# Editing a nanobody against a phage protein

The target is a phage protein, or possibly one domain of it: MKFEKDVAKVKLYFYDGNTFNETYGEFKLNPKAFANRLMRDIDRGNQILFSDNFYDGEDIKSFEIVNYDELLERHLERMAEEDESEE

The starting design is a nanobody: QVQLQESGGGLVQPGGSLRLSCAASGDFDSINQVGWYRQAPGHQRELVAVKTSGGIITYTESVKGRFTISRDNARKMVYLQMNSLKPEDTAVYYCNAKRRPRPPRSIIYFFYWGQGTQVTVSS

Modelled complex:
Amino acid sequence: MKFEKDVAKVKLYFYDGNTFNETYGEFKLNPKAFANRLMRDIDRGNQILFSDNFYDGEDIKSFEIVNYDELLERHLERMAEEDESEE
Amino acid sequence: QVQLQESGGGLVQPGGSLRLSCAASGDFDSINQVGWYRQAPGHQRELVAVKTSGGIITYTESVKGRFTISRDNARKMVYLQMNSLKPEDTAVYYCNAKRRPRPPRSIIYFFYWGQGTQVTVSS
Repeated sequence: MKFEKDVAKVKLYFYDGNTFNETYGEFKLNPKAFANRLMRDIDRGNQILFSDNFYDGEDIKSFEIVNYDELLERHLERMAEEDESEE
Repeated sequence: QVQLQESGGGLVQPGGSLRLSCAASGDFDSINQVGWYRQAPGHQRELVAVKTSGGIITYTESVKGRFTISRDNARKMVYLQMNSLKPEDTAVYYCNAKRRPRPPRSIIYFFYWGQGTQVTVSS
């Protein structure tokens, strides 16, 4: 079941020629799922639509999931309760 | 910052072997995933092999049993041993290093790429 509260808040860090820049975007997707999809596109060298701009995956140096701490807290709680193996 | 430089590519006959090396400089100890990717002309870059700091190793199906990835932390090296090479292995091979978040200390994904080394398998 999908609700609007699944939002990835992402900071993207990239080179624009010689200049190091950053931009911010919000996406209706689970933050972990978004990060995995973004990483896959970067690995493949695909163009990435980030908000209203295209970026070459090769120009991206790093990205930050700003709301990662919400996912981290829930993950740590689940691991402590279930002792579940990492997938 | 991490910089990566590949070496060991070249021309080899089918059935031959090559060992690719990837020399890292900078903060290699922070890297928790290393890998090799390849790209042939007109094709999308594809995964060849990945190794995590936890010891999980993944190969693309077409190279299983023929290629072996390894990592030497003391020498700051990543290797790809390629045996039983086939013409379809012809590509530019790229070394890749990632620092993926380690909860709770990090929320940033970092990626580093080498410039690539050409492998050509031809009779």

Residues are numbered sequentially along each chain, without an antibody numbering scheme. All structures and outcomes here come from computation, and none has been confirmed by experiment.

The nanobody lays its CDR3 loop along a target strand, where binder Y109 forms a backbone hydrogen bond with target F63. Binder Y109 and F111 both rest against target M39 and F63, and F111 also reaches target I42 and I60 through S62. On a nearby helix, target D43 forms a salt bridge with binder K98 and meets framework residues Y37, R45 and W113.

## I108F+F111L

The design with I108F+F111L is predicted to bind far worse than the start. Originally, binder I108 lies against target E64, and F111 sits among target M39, I42 and F63. The edited binder cannot be placed reliably, so its contacts are unknown. Leucine may fill the ring's space poorly, but either edit could be responsible.

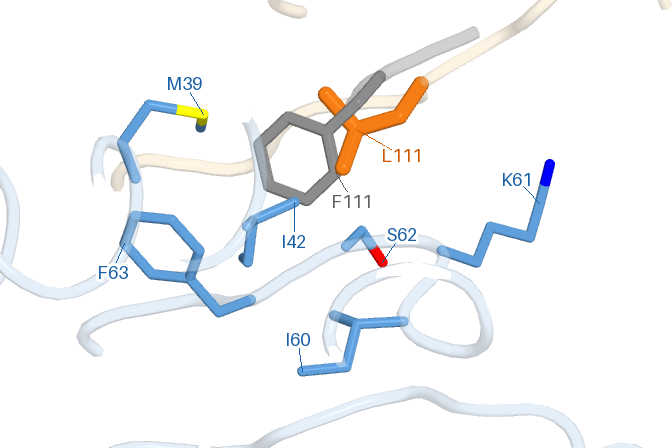
F111L near target M39, I42 and F63, with the old side chain gray, the new one orange and target residues blue. The close-ups each come from a single predicted structure, whose polar contacts are dashed; the text counts only contacts that most of the models share.

## I108Y+Y109F

Computed binding goes down from the start with I108Y+Y109F. The edits put a ring beside target E64 and remove a hydroxyl from the side chain touching target A35, M39 and F63. The resulting pose is too uncertain to show which matters.

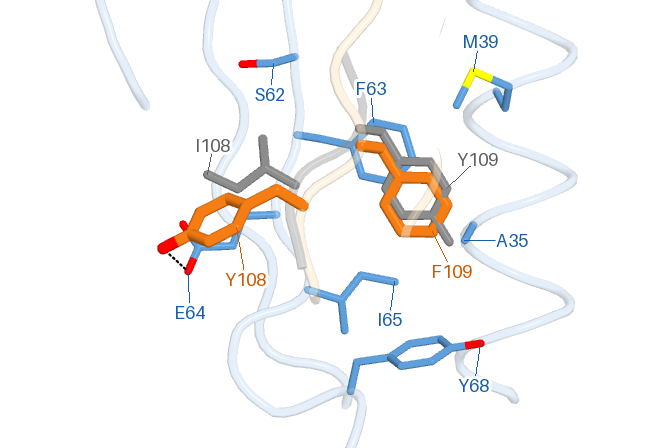
I108Y+Y109F with target A35, M39, F63 and E64.

## I107A+Y109D

I107A+Y109D is computed to be strongly unfavorable and gives no dependable pose. Alanine shortens a side chain that touched target E64 and Y68. Aspartate replaces a ring with a charge, which probably suits the nonpolar surface of target M39 and F63 poorly.

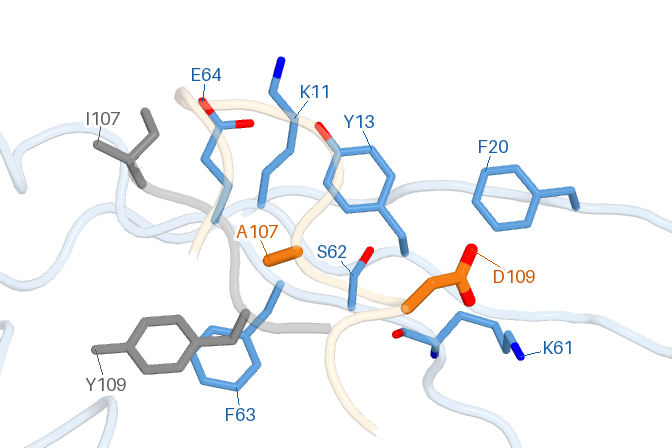
I107A+Y109D laid onto the earlier pose, near target S62, F63 and E64.

## K98T+I107W

With K98T+I107W, predicted binding is far worse, and the binder's placement is uncertain. Threonine cannot reproduce the salt bridge from binder K98 to target D43, while tryptophan may be too bulky beside target E64 and Y68.

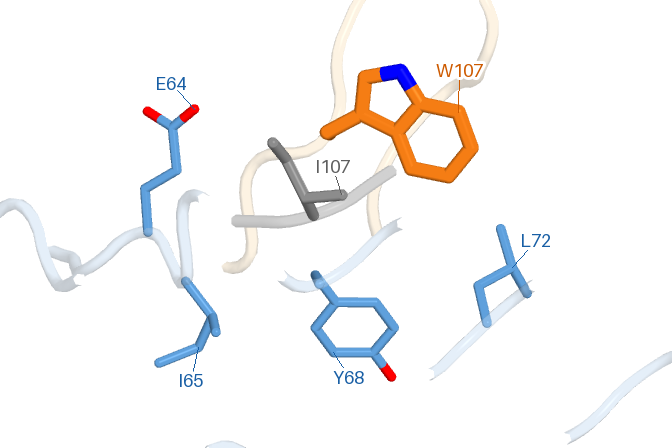
I107W laid onto the earlier pose, near target E64, I65 and Y68.

## K98M+F111M

K98M+F111M sends computed binding down sharply, so the start remains the best design so far. No reliable pose emerges. The methionines remove both the charge facing target D43 and the ring against target I42 and F63, and either loss could be costly.

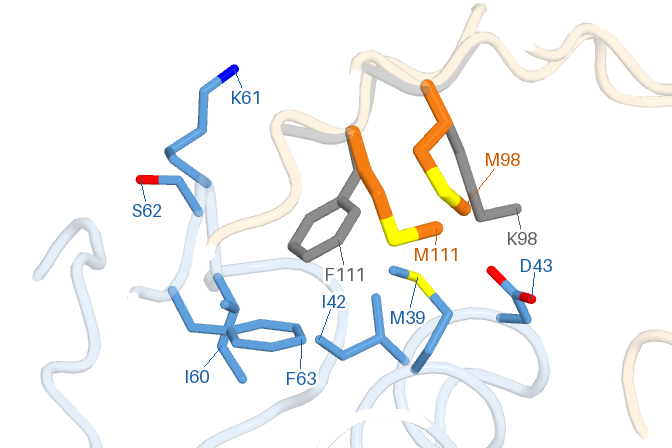
K98M+F111M laid onto the earlier pose, near target M39, I42, D43 and F63.

## I108M+Y109W

I108M+Y109W is predicted to bind better and becomes the best design so far. Binder M108 still touches target E64. Binder W109 keeps its contacts with target M39 and F63, loses A35, and adds a backbone-mediated hydrogen bond with target S62.

Elsewhere, binder R105 gains a salt bridge to target D69, while binder S106 and R45 gain hydrogen bonds to target E64 and the I42 backbone, respectively. Binder I107 leaves target E64, and binder F111 leaves target I60. The benefit may come from the interface settling differently as a whole.

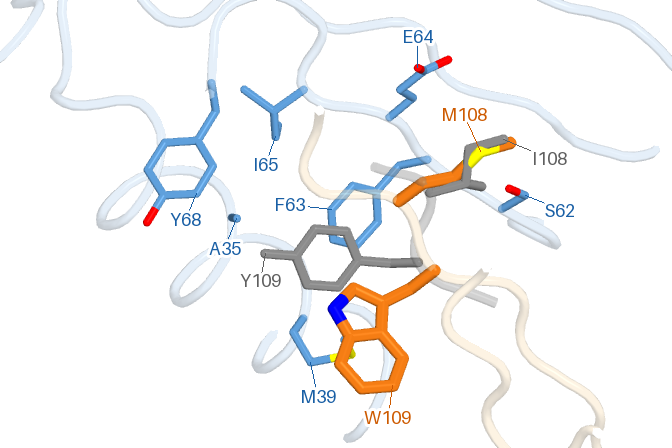
I108M+Y109W with target M39, S62, F63 and E64.

## W109F+F110H

Applied to this new background, W109F+F110H is computed to be unfavorable. Binder F109 still meets target M39 and F63, and binder H110 still meets target S62. However, the hydrogen bond to target S62 disappears, as do the polar contacts just gained by binder R45, R105 and S106. New contacts with target Y13, A35 and E64 apparently do not compensate.

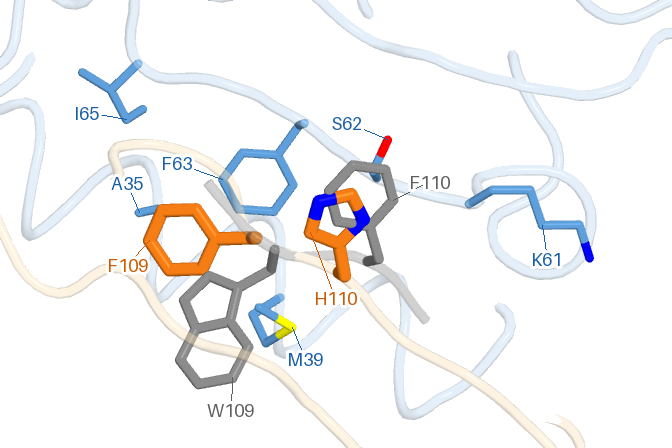
W109F+F110H with target M39, S62 and F63.

## R105S+F110Y

Computed binding goes up with R105S+F110Y, and both edits are carried forward alongside I108M+Y109W. Binder residue 105 trades its salt bridge to target D69 for backbone hydrogen bonds with target Y68 and D69. Binder R102 takes over the salt bridge and leans against target Y68, which may anchor the loop better, although binder S106 and I107 lose some contacts. Binder Y110 touches target S62 as phenylalanine did, so its share is unclear.

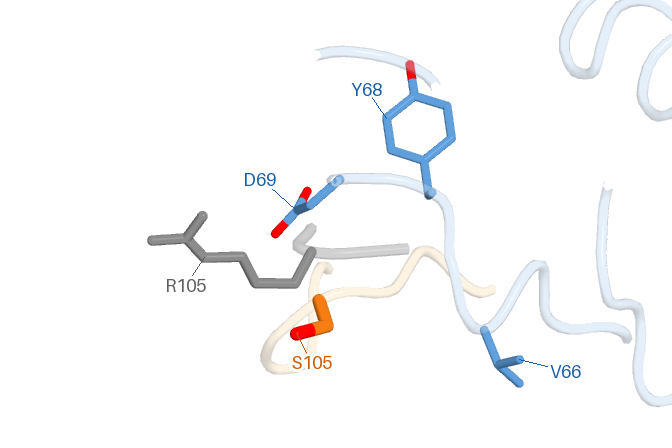
R105S with target V66, Y68 and D69.

## T58S+W109F

The T58S+W109F design is predicted to bind far worse than the best design so far. Binder position 58, in CDR2, has no persistent target contact before or after, and F109 keeps the tryptophan's partners. Farther along the loop, binder R102 loses target Y68 and D69, and binder S105 loses its backbone bond to target Y68. Those losses may explain the drop, but the contacts do not show how either edit causes them.

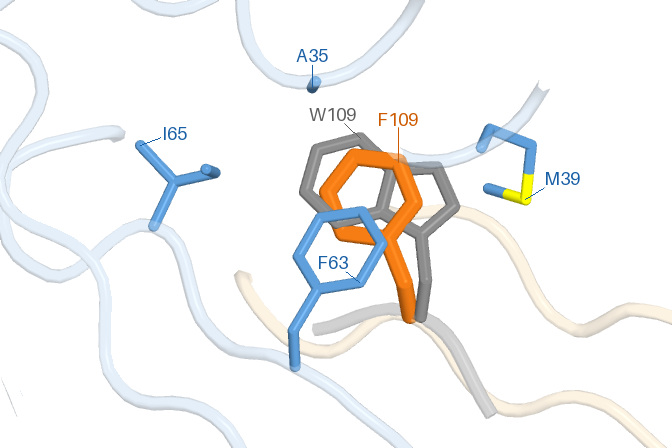
W109F with target A35, M39, F63 and I65.

## R102G+S105G+M108D+Y110L

Together, R102G+S105G+M108D+Y110L are computed to be highly unfavorable, leaving the pose unresolved. Binder R102 gives up the side chain that engaged target Y68 and D69, and the glycines may loosen the loop. Aspartate could also repel target E64, while leucine removes the ring beside target S62.

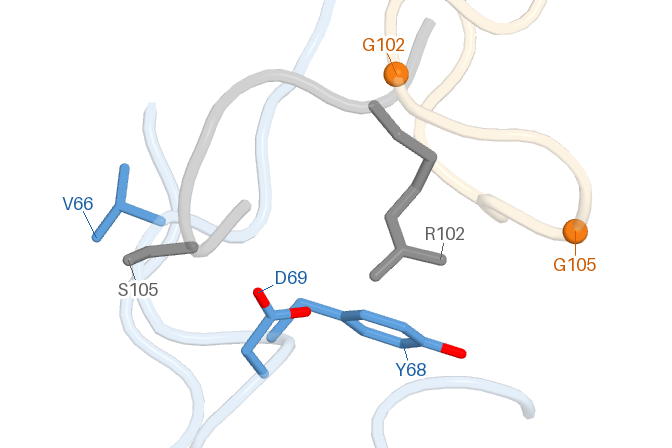
R102G+S105G laid onto the earlier pose, near target V66, Y68 and D69.

## P101R+S105K+M108V+W109F

With P101R+S105K+M108V+W109F, computed binding rises, making this the best design so far. Binder R101, like the proline, makes no lasting target contact. Binder K105 retains the backbone bonds to target Y68 and D69, and binder V108 stays against target E64. Binder F109 keeps target M39 and F63 but releases A35 and I65, while binder I107 now nestles against target I65.

Valine favors extended backbones and may support the strand pairing, though no edit is isolated here. W109F has now appeared in both favorable and unfavorable designs, so its own effect remains unsettled.

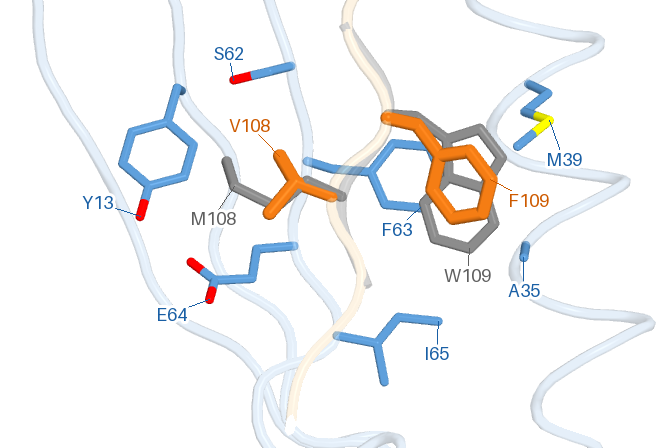
M108V+W109F with target M39, F63, E64 and I65.

## K105Y+F109M+Y110V+F111P

Predicted binding is much worse after K105Y+F109M+Y110V+F111P, and no trustworthy placement is found. The binder loses its run of rings along target M39, I42, S62 and F63. Proline also lacks an amide hydrogen and may disrupt the backbone pairing between binder residue 111 and target K61.

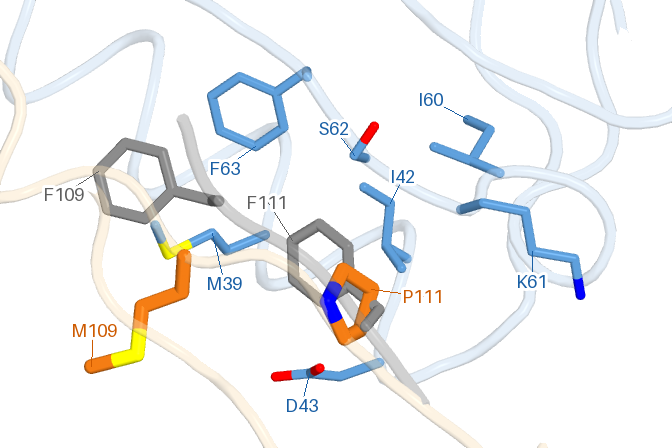
F109M+F111P laid onto the earlier pose, near target M39, I42, K61 and F63.

## S106R+F109A

S106R+F109A is computed to be very unfavorable. Binder residue 106 exchanges a hydrogen bond with target E64 for a salt bridge. Binder A109 keeps its backbone bond to target F63 but no longer reaches target M39, and binder Q44 loses contact with target R44. Losing the ring's nonpolar surface plausibly outweighs any benefit from the new charge pair.

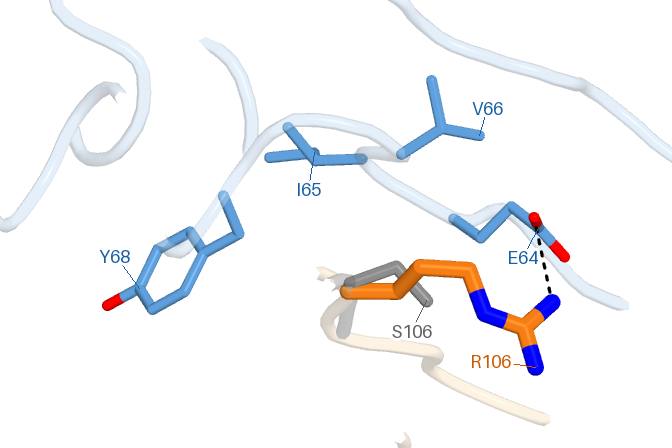
S106R with target E64 and V66.

## K105S+I107G

Computed binding falls steeply with K105S+I107G. Binder G107 keeps the backbone bond to target I65 but has no side chain to set against target I65 and Y68. Binder S105 only grazes target D69, and binder R102 loses its hold on target Y68 and D69. Because serine at 105 was part of an earlier favorable design, glycine is the likelier cause.

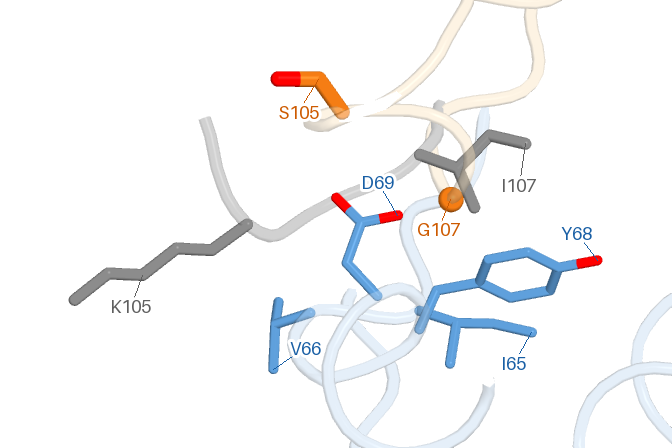
K105S+I107G with target I65, Y68 and D69.

## R102Y+S106F

The R102Y+S106F design is predicted to bind much worse. Binder Y102 still touches target Y68 but cannot form the salt bridge to target D69. Likewise, binder F106 touches target V66 but loses the hydrogen bond to target E64. Rings appear to be poor substitutes for polar partners at these acidic residues.

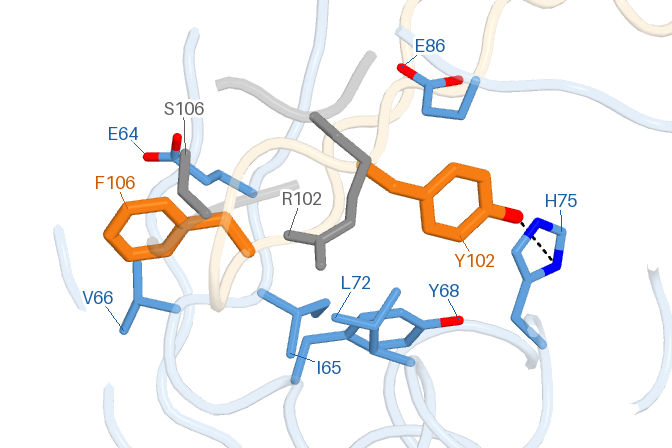
R102Y+S106F with the old binder laid onto the new pose, near target E64, V66 and Y68.

## S106P+F111Y

S106P+F111Y lowers computed binding greatly and leaves the pose in doubt. Proline removes the hydroxyl that bonded to target E64 and constrains the loop. Tyrosine adds a hydroxyl that may fit poorly among target M39, I42 and F63.

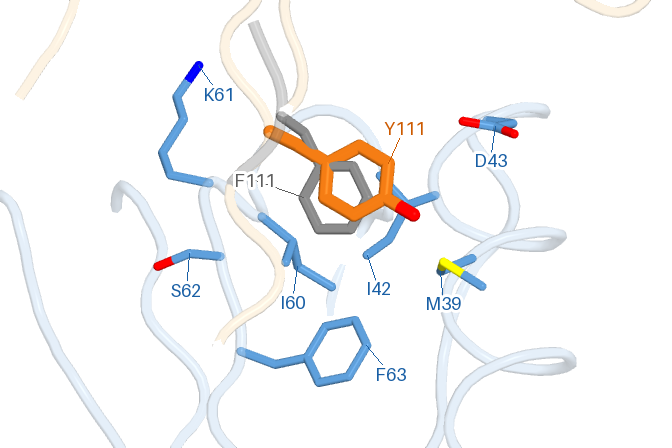
F111Y with target M39, I42 and F63.

## The final design

The best design overall comes from the P101R+S105K+M108V+W109F step. It differs from the start by P101R+R105K+I108V+Y109F+F110Y and is predicted to bind far better, with a confidently modelled interface.

Its sequence is: QVQLQESGGGLVQPGGSLRLSCAASGDFDSINQVGWYRQAPGHQRELVAVKTSGGIITYTESVKGRFTISRDNARKMVYLQMNSLKPEDTAVYYCNAKRRRRPPKSIVFYFYWGQGTQVTVSS

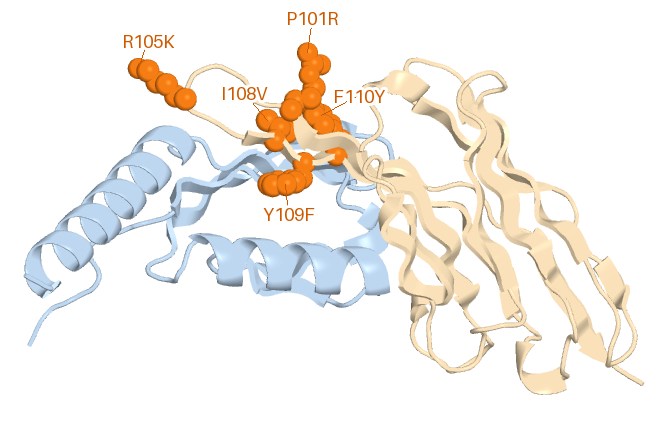
The final complex, with the target pale blue, the binder pale orange and side chains that differ from the start as orange spheres.

## What this target wants from a binder

The predictions favor a CDR3 that pairs its backbone with target K61, F63, I65, Y68 and D69. Because edits always came in groups, the side-chain preferences are inferences.

The nonpolar patch around target M39, I42 and F63 favors an aromatic residue at binder 109 and phenylalanine at 111, while binder I107 covers target I65 and Y68. The acidic residues favor polar partners: binder K98 and Y37 for target D43, binder S106 for target E64, and binder R102 for target D69. There is more latitude at binder 105 (serine or lysine, bonding through the backbone), 108 (valine or methionine) and 110 (tyrosine or phenylalanine).

The predictions argue against very small side chains at binder 107 or 109, aspartate at 108 or 109, glycine or proline within 105 to 111, and removing the positive charges at 98 and 102.